# Reading an antibody interface on a MoaD/ThiS family protein

Let's begin with the surface our antibody covers. The target is a MoaD/ThiS family protein from Chloroflexota, and the site is a stretch of beta sheet with its neighboring loops. The strands offer a mix of nonpolar and polar side chains, and acidic residues sit on both strands and loops.

Here is the target: MGTKANVATVHIPAHWRDLAGGRETIEVSGNTLQRVLEGIAREAPELGAILMDGSTLRGEVAIAIDSEVTENDPLQPVPEGAEIFLIPAIAGGS

And here is our starting antibody Fv: VH: QVQLVQSGAEVKKPGASVKVSCKASGYTSTSKSFNWMRQAPGQGLEWMGWIAVYKGITKYADKFQGRVTFTLDTSISTAYMELSRLRSDDTAVYYCARKEKGTRAFAYWGQGTLVTVSS VL: DVVMTQSPLSLPVTLGQPASISCRSSQSLVLRSGVTFLHWYLQKPGQSPQLLIYKVSNRYSGVPDRFSGSGSGTDFTLKISRVEAEDVGVYYCMQGHQFPRTFGQGTKLEIK

Computed backbone of the complex, before any changes:
């Protein structure tokens, strides 16, 4: 019941830092991609708004978890201590 | 287990560049990023940065920004570190490493590459 | 940058006796979850570093149980319950809390 969720560090590209109060990183809890995205939306609502369309990741945004780009599967596991990088479409596309 | 094998020792003059390779082999449950450290003679370890396998996303320590470039050749599982405008205080053993998933700890290290910068 | 400070820097020890190495960080390494990315490495003479302890207190695979880690916040300790000849080398703490990753200066353990 008091199970701790995995903790990840989200690295915010310079273009989006104003949407997170100028922060370069935020700490979020979650053991799946969906949980992490929800955490971002709680921690930085303006950043969450540009990352997601409703409850799903926008097609023009990519996320790398521990140096691997994901397929945007909401159930994609996020391991403890993951380093997560938000990647705008300009940086890499699909 | 993952093995990381680095290229051999190099002797360079000030102002030159050096490119060190790090080839990964073996079965892996590891993170696919490569991290680079260096260790000057008689000194401690210094993190230089890392490179992600996908699209070569990189992070460099500020000290090396502008002088170091990390690249990958994923077809042969090899990472490269190139350090330019070498100075005598760049003399060091350069290590590549990979982390154990979930820990942020470097569990797998190359054997090291000595780079000597002298006139 | 997070500064990691080790003490002592030189540690002569009699075979079979305990050894203790301190590592302090310039800021807390505790995440909201309580997880702390503080790690210990051993670099034996002429070798690459090897991981001993990860996340404060977890022994890495193959590490003898005479090695233990403890601590929280900014203060961390590596202990060896009975030093053996193969334990000679330089011990480093490292923080994985933030970038850049930073190491302590090292503690050279020698048999006296």
């Amino acid at each position: 019941m008091g199970t701790k969720a995995n903790v990840a560090t989200v690295h915010i590209p310079a273009h989006w830092r104003d949407l997170a109060g100028g922060r370069e990183t935020i700490e979020v809890s979650g053991n799946t991609l969906q949980r992490v995205l929800e955490g971002i939306a709680r921690e930085a609502p303006e950043l969450g708004a540009i990352l997601m369309d409703g409850s799903t990741l926008r097609g023009e945004v990519a996320i790398a978890i521990d140096s691997e780009v994901t397929e945007n599967d909401p159930l994609q596991p996020v391991p403890e201590g993951a380093e997560i990088f938000l990647i705008p479409a300009i940086a890499g596309g699909s | 287990q993952v093995q990381l094998v680095q290229s051999g020792a190099e002797v360079k003059k000030p102002g030159a560049s050096v490119k060190v390779s790090c080839k990964a082999s073996g079965y892996t449950s590891t993170s696919k990023s490569f991290n680079w450290m260096r260790q000057a003679p008689g000194q401690g370890l210094e993190w230089m940065g890392w490179i992600a396998v996908y699209k070569g996303i990189t992070k460099y320590a500020d000290k090396f920004q502008g002088r170091v470039t990390f690249t990958l050749d994923t077809s042969i599982s090899t990472a490269y570190m190139e350090l330019s405008r070498l100075r005598s205080d760049d003399t060091a053993v350069y290590y590549c490493a990979r982390k154990e998933k979930g820990t942020r700890a470097f569990a797998y290290w190359g054997q090291g590459t000595l780079v000597t910068v002298s006139s | 940058d997070v500064v990691m400070t080790q003490s002592p820097l030189s540690l002569p020890v009699t075979l079979g006796q305990p050894a203790s190495i301190s590592c302090r960080s310039s800021q807390s390494l505790v995440l909201r979850s309580g997880v702390t990315f503080l790690h210990w490495y051993l670099q034996k003479p002429g070798q690459s570093p090897q991981l001993l302890i990860y996340k404060v207190s977890n022994r890495y695979s193959g590490v003898p149980d005479r090695f233990s880690g403890s601590g929280s916040g900014t203060d961390f300790t590596l202990k060896i319950s009975r030093v053996e000849a193969e334990d000679v080398g330089v011990y480093y703490c490292m923080q994985g809390h933030q970038f850049p990753r930073t190491f302590g200066q090292g503690t050279k353990l020698e048999i006296k």

Every structure and every effect of a mutation that we discuss comes from computational prediction, with nothing measured. We compare each variant with the parent, meaning the best design so far. Antibody residues carry the label VH or VL and are numbered sequentially along each chain; residues without that label belong to the target.

## VL L31T

We start in CDR-L1, where VL L31 rests against the target's strand residue E27, and we replace it with threonine. According to the structural model, this decreases binding to the target.

The variant cannot be placed on the target with confidence, so we have no new contacts to read. Perhaps the shorter, more polar threonine covers the strand less well. We keep the parent.

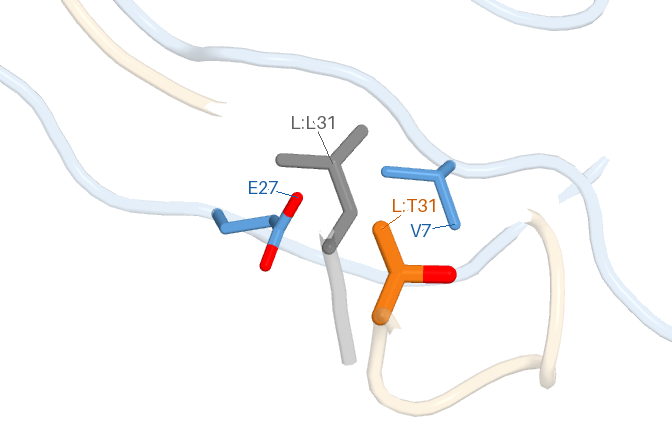
Here is VL L31T beside target V7 and E27, with the old side chain gray, the new one orange and the target's residues blue. Each close-up shows one of several predicted models, with close polar atoms joined by dashes; the text goes by what most predictions agree on, which may be fewer bonds.

## VH S33L/Y54M and VL L31R/R101K

Now four positions change together. In the parent, VH S33 grazes S67, VH Y54 lies against V69, VL L31 meets E27, and VL R101 forms a salt bridge with E83. Edited this way, the antibody is expected to bind less strongly.

No reliable arrangement of the complex emerges, and we cannot assign the loss to any single mutation. The parent stays.

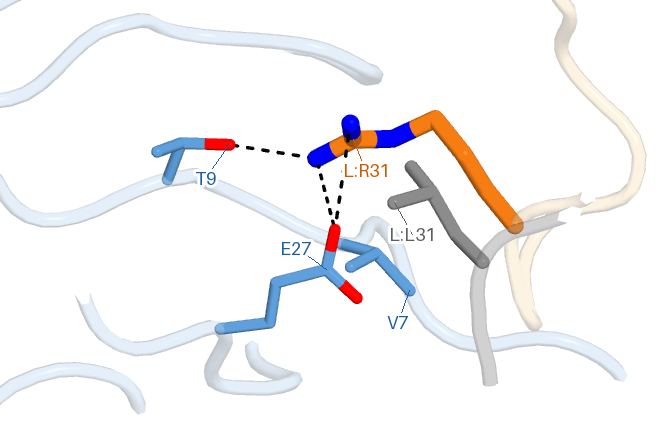
VL L31R is shown with target V7, T9 and E27.

## VL S33V

Back in CDR-L1, VL S33 touches the target's V7, and here it becomes valine. Per the model, this probably impairs recognition of the target.

Valine beside valine sounds reasonable, but the binding geometry becomes uncertain. This spot may need serine's small size or its hydroxyl, and serine is retained.

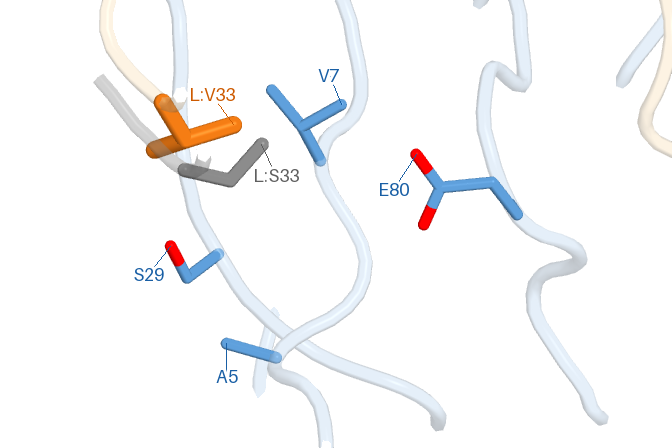
VL S33V appears among target A5, V7, S29 and E80.

## VH K32R/K55G

Consider two lysines. VH K32 in CDR-H1 leans on the loop residue E68, while VH K55 in CDR-H2 has no lasting partner on the target. With arginine and glycine in their places, predicted affinity falls.

We get no trustworthy structure to explain why. Arginine keeps the charge but changes its shape, and glycine can loosen a loop, so either could matter. Neither goes forward.

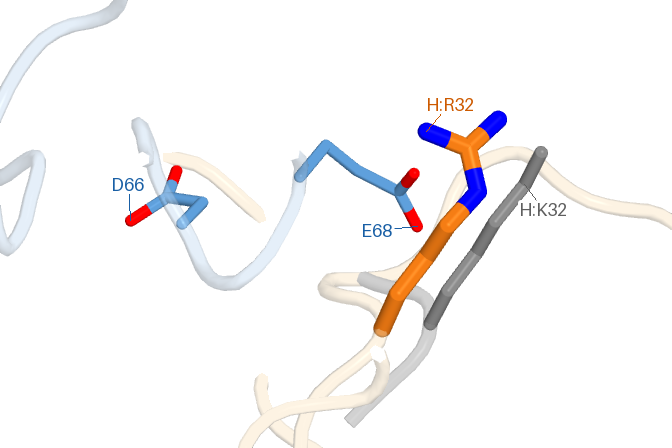
VH K32R is drawn beside target D66 and E68.

## VH K32N/G102Y and VL F99R/R101V

This variant spans three loops. VH K32 contacts E68, and VH G102 in CDR-H3 just brushes E80. In CDR-L3, VL F99 lies across H11, E83 and F85, while VL R101 pairs with E83. The modelled interaction between the target and this variant suffers.

Its placement is unresolved. Giving up both an aromatic ring and a salt bridge over the sheet is a plausible cause, though the VH mutations may contribute. We stay with the parent.

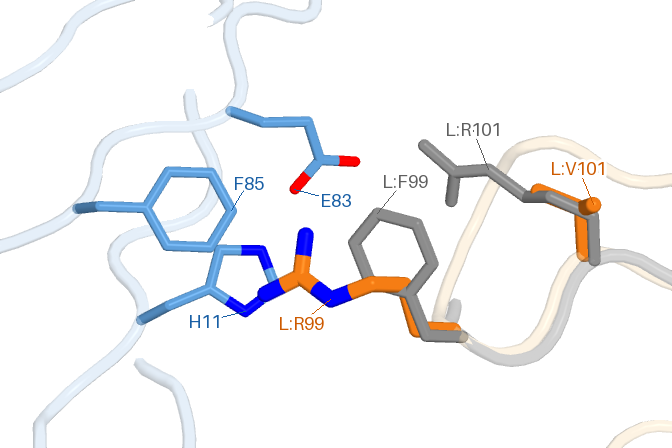
VL F99R/R101V is laid onto the parent's pose, with target H11, E83 and F85.

## VH R104S and VL R101K

VH R104 in CDR-H3 is a busy residue. It hydrogen-bonds to T9 and the backbone of G81, and lies against E83 in a salt bridge. VL R101 pairs with that same glutamate. According to the structural model, changing them to serine and lysine decreases binding.

The new contacts are too uncertain to read, but serine has neither the reach nor the charge to do arginine's jobs. The lysine may cost something too. Both arginines remain.

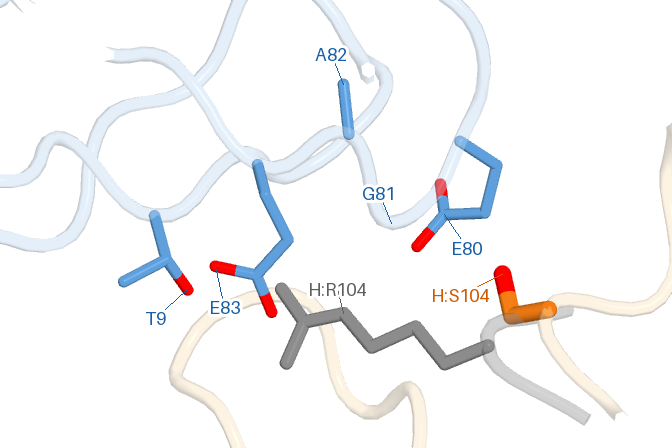
VH R104S is overlaid on the parent's pose, near target T9 and E80 through E83.

## VH R104L and VL L31K

Suppose VH R104, the partner of T9, G81 and E83, becomes leucine instead, while VL L31 beside E27 becomes lysine. With these mutations, the antibody is predicted to bind less strongly.

Again we lack a dependable complex. Leucine's side chain cannot make hydrogen bonds or salt bridges, which may explain part of the loss. But VL L31 was sensitive to replacement on its own, so we cannot blame one position. The parent stands.

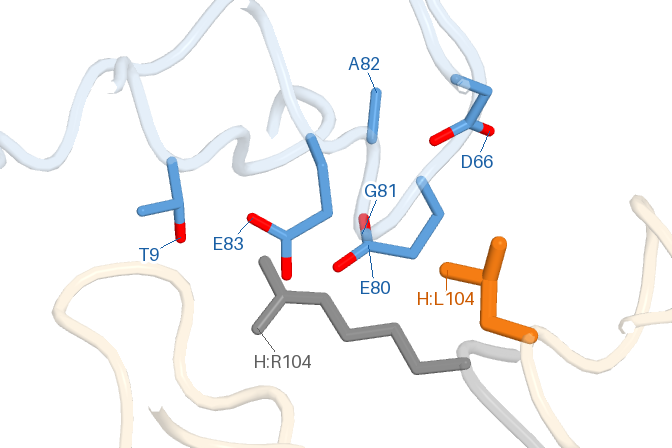
VH R104L is superimposed on the parent's pose, with target T9, D66 and E80 through E83.

## VH A52R

Over in CDR-H2, the small VH A52 sits against the loop residue S67, and this variant makes it arginine. Per the model, that probably impairs recognition.

The antibody finds no convincing orientation. Nonpolar F85 and I87 lie nearby, so a charged group may be poorly accommodated here. We set the variant aside.

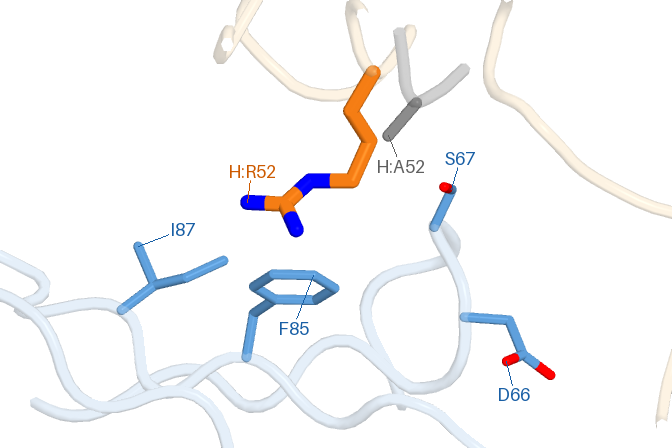
VH A52R is shown with target D66, S67, F85 and I87.

## VH A52M

Take the same alanine against S67, and make it methionine. With VH A52M, the computed affinity for the target rises.

Methionine keeps the S67 contact and reaches A64 and F85 on the sheet. Elsewhere, VH Y54 picks up I87, although VH K99 loses its salt bridge with D66. Set beside the arginine result, this suggests room for a longer side chain, provided it is nonpolar. This variant becomes the parent.

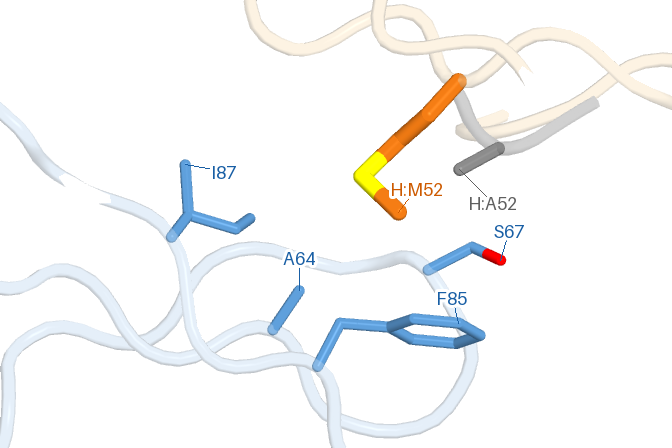
VH A52M appears with target A64, S67, F85 and I87.

## VH S33E

VH S33 in CDR-H1 makes only glancing contact with S67, and now it becomes glutamate. The predicted interaction with the target benefits.

The glutamate settles against S67 and hydrogen-bonds to it. You might hesitate to bring an acid toward a loop containing D66 and E68, but its extra reach apparently lets it engage the serine between them. We carry VH S33E forward.

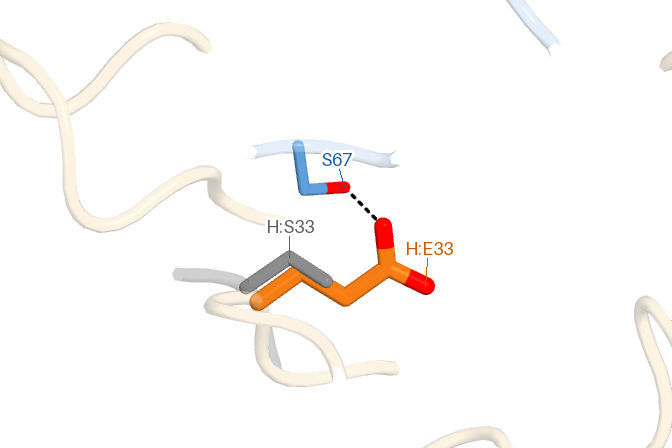
VH S33E is drawn next to target S67.

## VL V35R

In our current parent, VL V35 of CDR-L1 rests on the loop residue E80. Here it becomes arginine. According to the structural model, the mutation decreases binding.

The arginine only skims E80 and forms no salt bridge. Meanwhile, VL S33 loses a hydrogen bond to E80, and VL R32 no longer nestles against E27. The long side chain seems to disturb the fit of its own loop, so we keep valine.

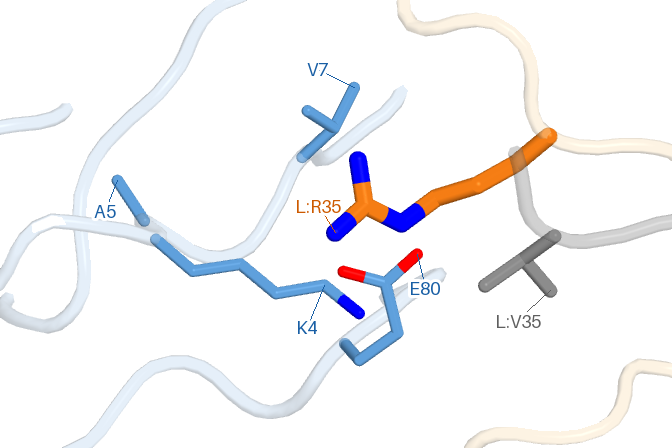
VL V35R is shown among target K4, A5, V7 and E80.

## VH V53T/K55G/K101Y and VL R101Y

VH V53 has no regular target contact, but VH K55 now hydrogen-bonds to the backbone of A89. VH K101 in CDR-H3 forms a salt bridge with E68, as VL R101 does with E83. If we mutate all four, the antibody is expected to bind far less strongly.

The complex is no longer well defined. Removing three positive charges that face an acidic target is a likely reason, though we cannot separate their effects. The parent is unchanged.

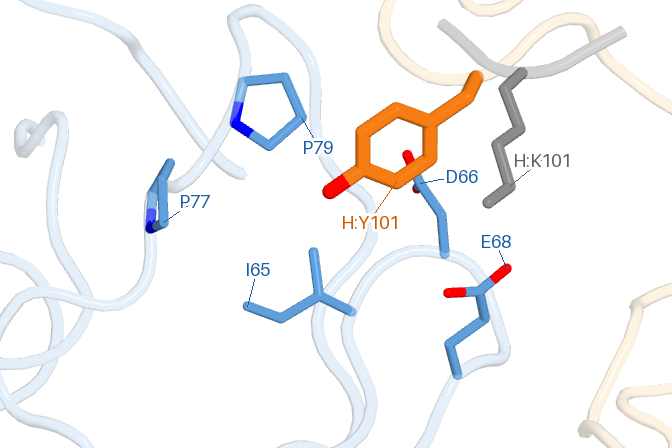
VH K101Y appears with target I65, D66, E68, P77 and P79.

## VH W50L

VH W50 in CDR-H2 lies against F85, and this variant trims it to leucine. Per the model, that probably leaves recognition about intact.

Leucine makes no persistent target contact, and VH M52 loses A64, while VL L31 gains V7. The large ring appears dispensable in this setting. With no clear gain, however, the parent keeps its tryptophan.

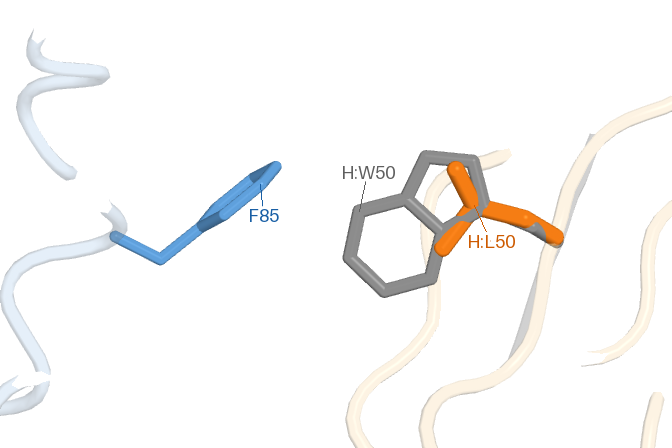
VH W50L is drawn beside target F85.

## VL V30I/F37L

Both of these mutations fall in CDR-L1, where VL V30 has no consistent partner and VL F37 covers G81. With the pair, predicted affinity rises.

VL I30 makes faint contact with E27, VL L37 lets go of G81, and VL R32 gains contact with V7. These contacts do not readily explain the improvement, and neither mutation can claim it alone. Both enter the parent.

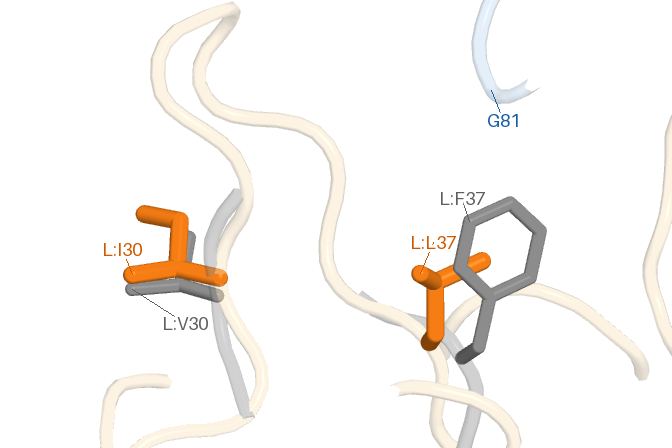
VL V30I/F37L is shown with target G81.

## VH E33S/K55I

Here VH E33, which sits against S67, returns to serine. VH K55, now lightly touching A91 and G92 in the target's tail, becomes isoleucine. The modelled interaction suffers greatly.

Locally, things look fine: the serine hydrogen-bonds to S67, and the isoleucine meets V69 and I87. But VH Y54 loses A62 and I87, and VH K101 loses its salt bridge with E68. Isoleucine may be competing with the tyrosine for the same patch, while the reversion undoes a previously helpful mutation. We keep the parent.

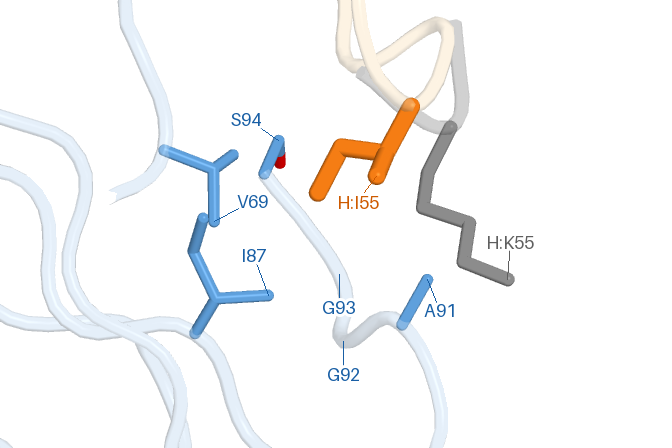
VH K55I appears with target V69, I87 and A91 through S94.

## VH K99R/E100G and VL I30S/L37F

In CDR-H3, VH K99 currently pairs with E83, and VH E100 has no stable target contact. In CDR-L1, VL I30 grazes E27, and VL L37 has no settled partner. According to the structural model, mutating these four together increases binding.

VH R99 lies against D66 and forms salt bridges with both D66 and E83. The restored VL F37 covers G81, VL S30 still only grazes E27, and VH G100 stays unengaged. Contact with V7 passes from VL R32 to VL L31, and VH K101 loses its bridge to E68. An arginine spanning two acids, along with one less negative charge, could explain the gain, but no mutation is isolated. We adopt all four.

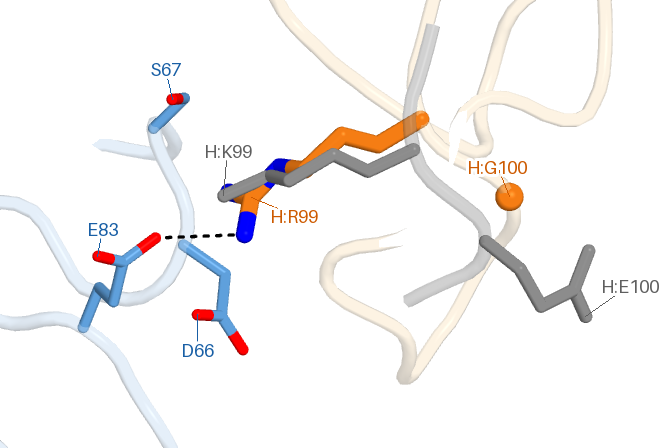
VH K99R/E100G is shown with target D66, S67 and E83.

## VH S33E/A52M/K99R/E100G and VL V30S together

That last variant is our best overall. It has a confidently modelled interface and is predicted to bind far better than the starting design.

Its sequence is: VH: QVQLVQSGAEVKKPGASVKVSCKASGYTSTSKEFNWMRQAPGQGLEWMGWIMVYKGITKYADKFQGRVTFTLDTSISTAYMELSRLRSDDTAVYYCARRGKGTRAFAYWGQGTLVTVSS VL: DVVMTQSPLSLPVTLGQPASISCRSSQSLSLRSGVTFLHWYLQKPGQSPQLLIYKVSNRYSGVPDRFSGSGSGTDFTLKISRVEAEDVGVYYCMQGHQFPRTFGQGTKLEIK

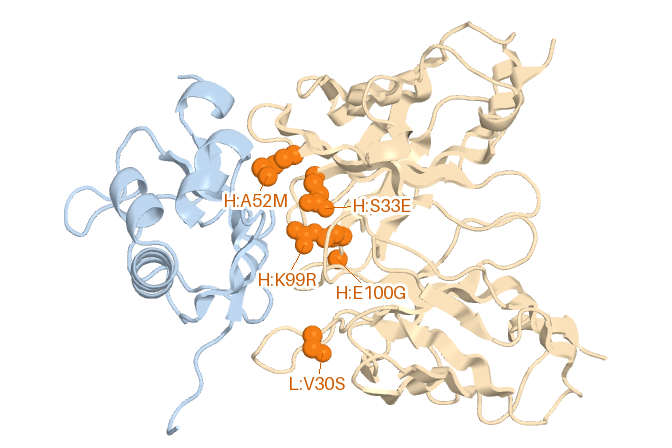
The whole final complex is shown with the target pale blue, the antibody pale orange and the side chains that differ from the start as orange spheres.

So what does this target want? The predictions favor positive charge around E83, supplied by VH R99, VH R104 and VL R101. VH R99 also reaches D66, and VH R104 hydrogen-bonds to T9 and G81. Bear in mind that these positions change only in combination with others.

Over the sheet, the predictions favor nonpolar cover: VH M52 on A64 and F85, VH Y54 across A62, V69 and I87, and VL F99 over H11 and F85. The methionine has the most direct support, while VH W50 tolerates leucine. Toward the edges, they favor VH E33 as a hydrogen-bond partner for S67, and VL L31, VL S33 and VL V35 fitted along V7, E27 and E80, with VL R32 pairing with E27.

They argue against arginine at VH 52 or VL 35, threonine at VL 31, valine at VL 33, and stripping away the basic residues that face the target's acids. Even on this acidic surface, a positive charge seems to help only where it can reach a partner without unsettling its neighbors.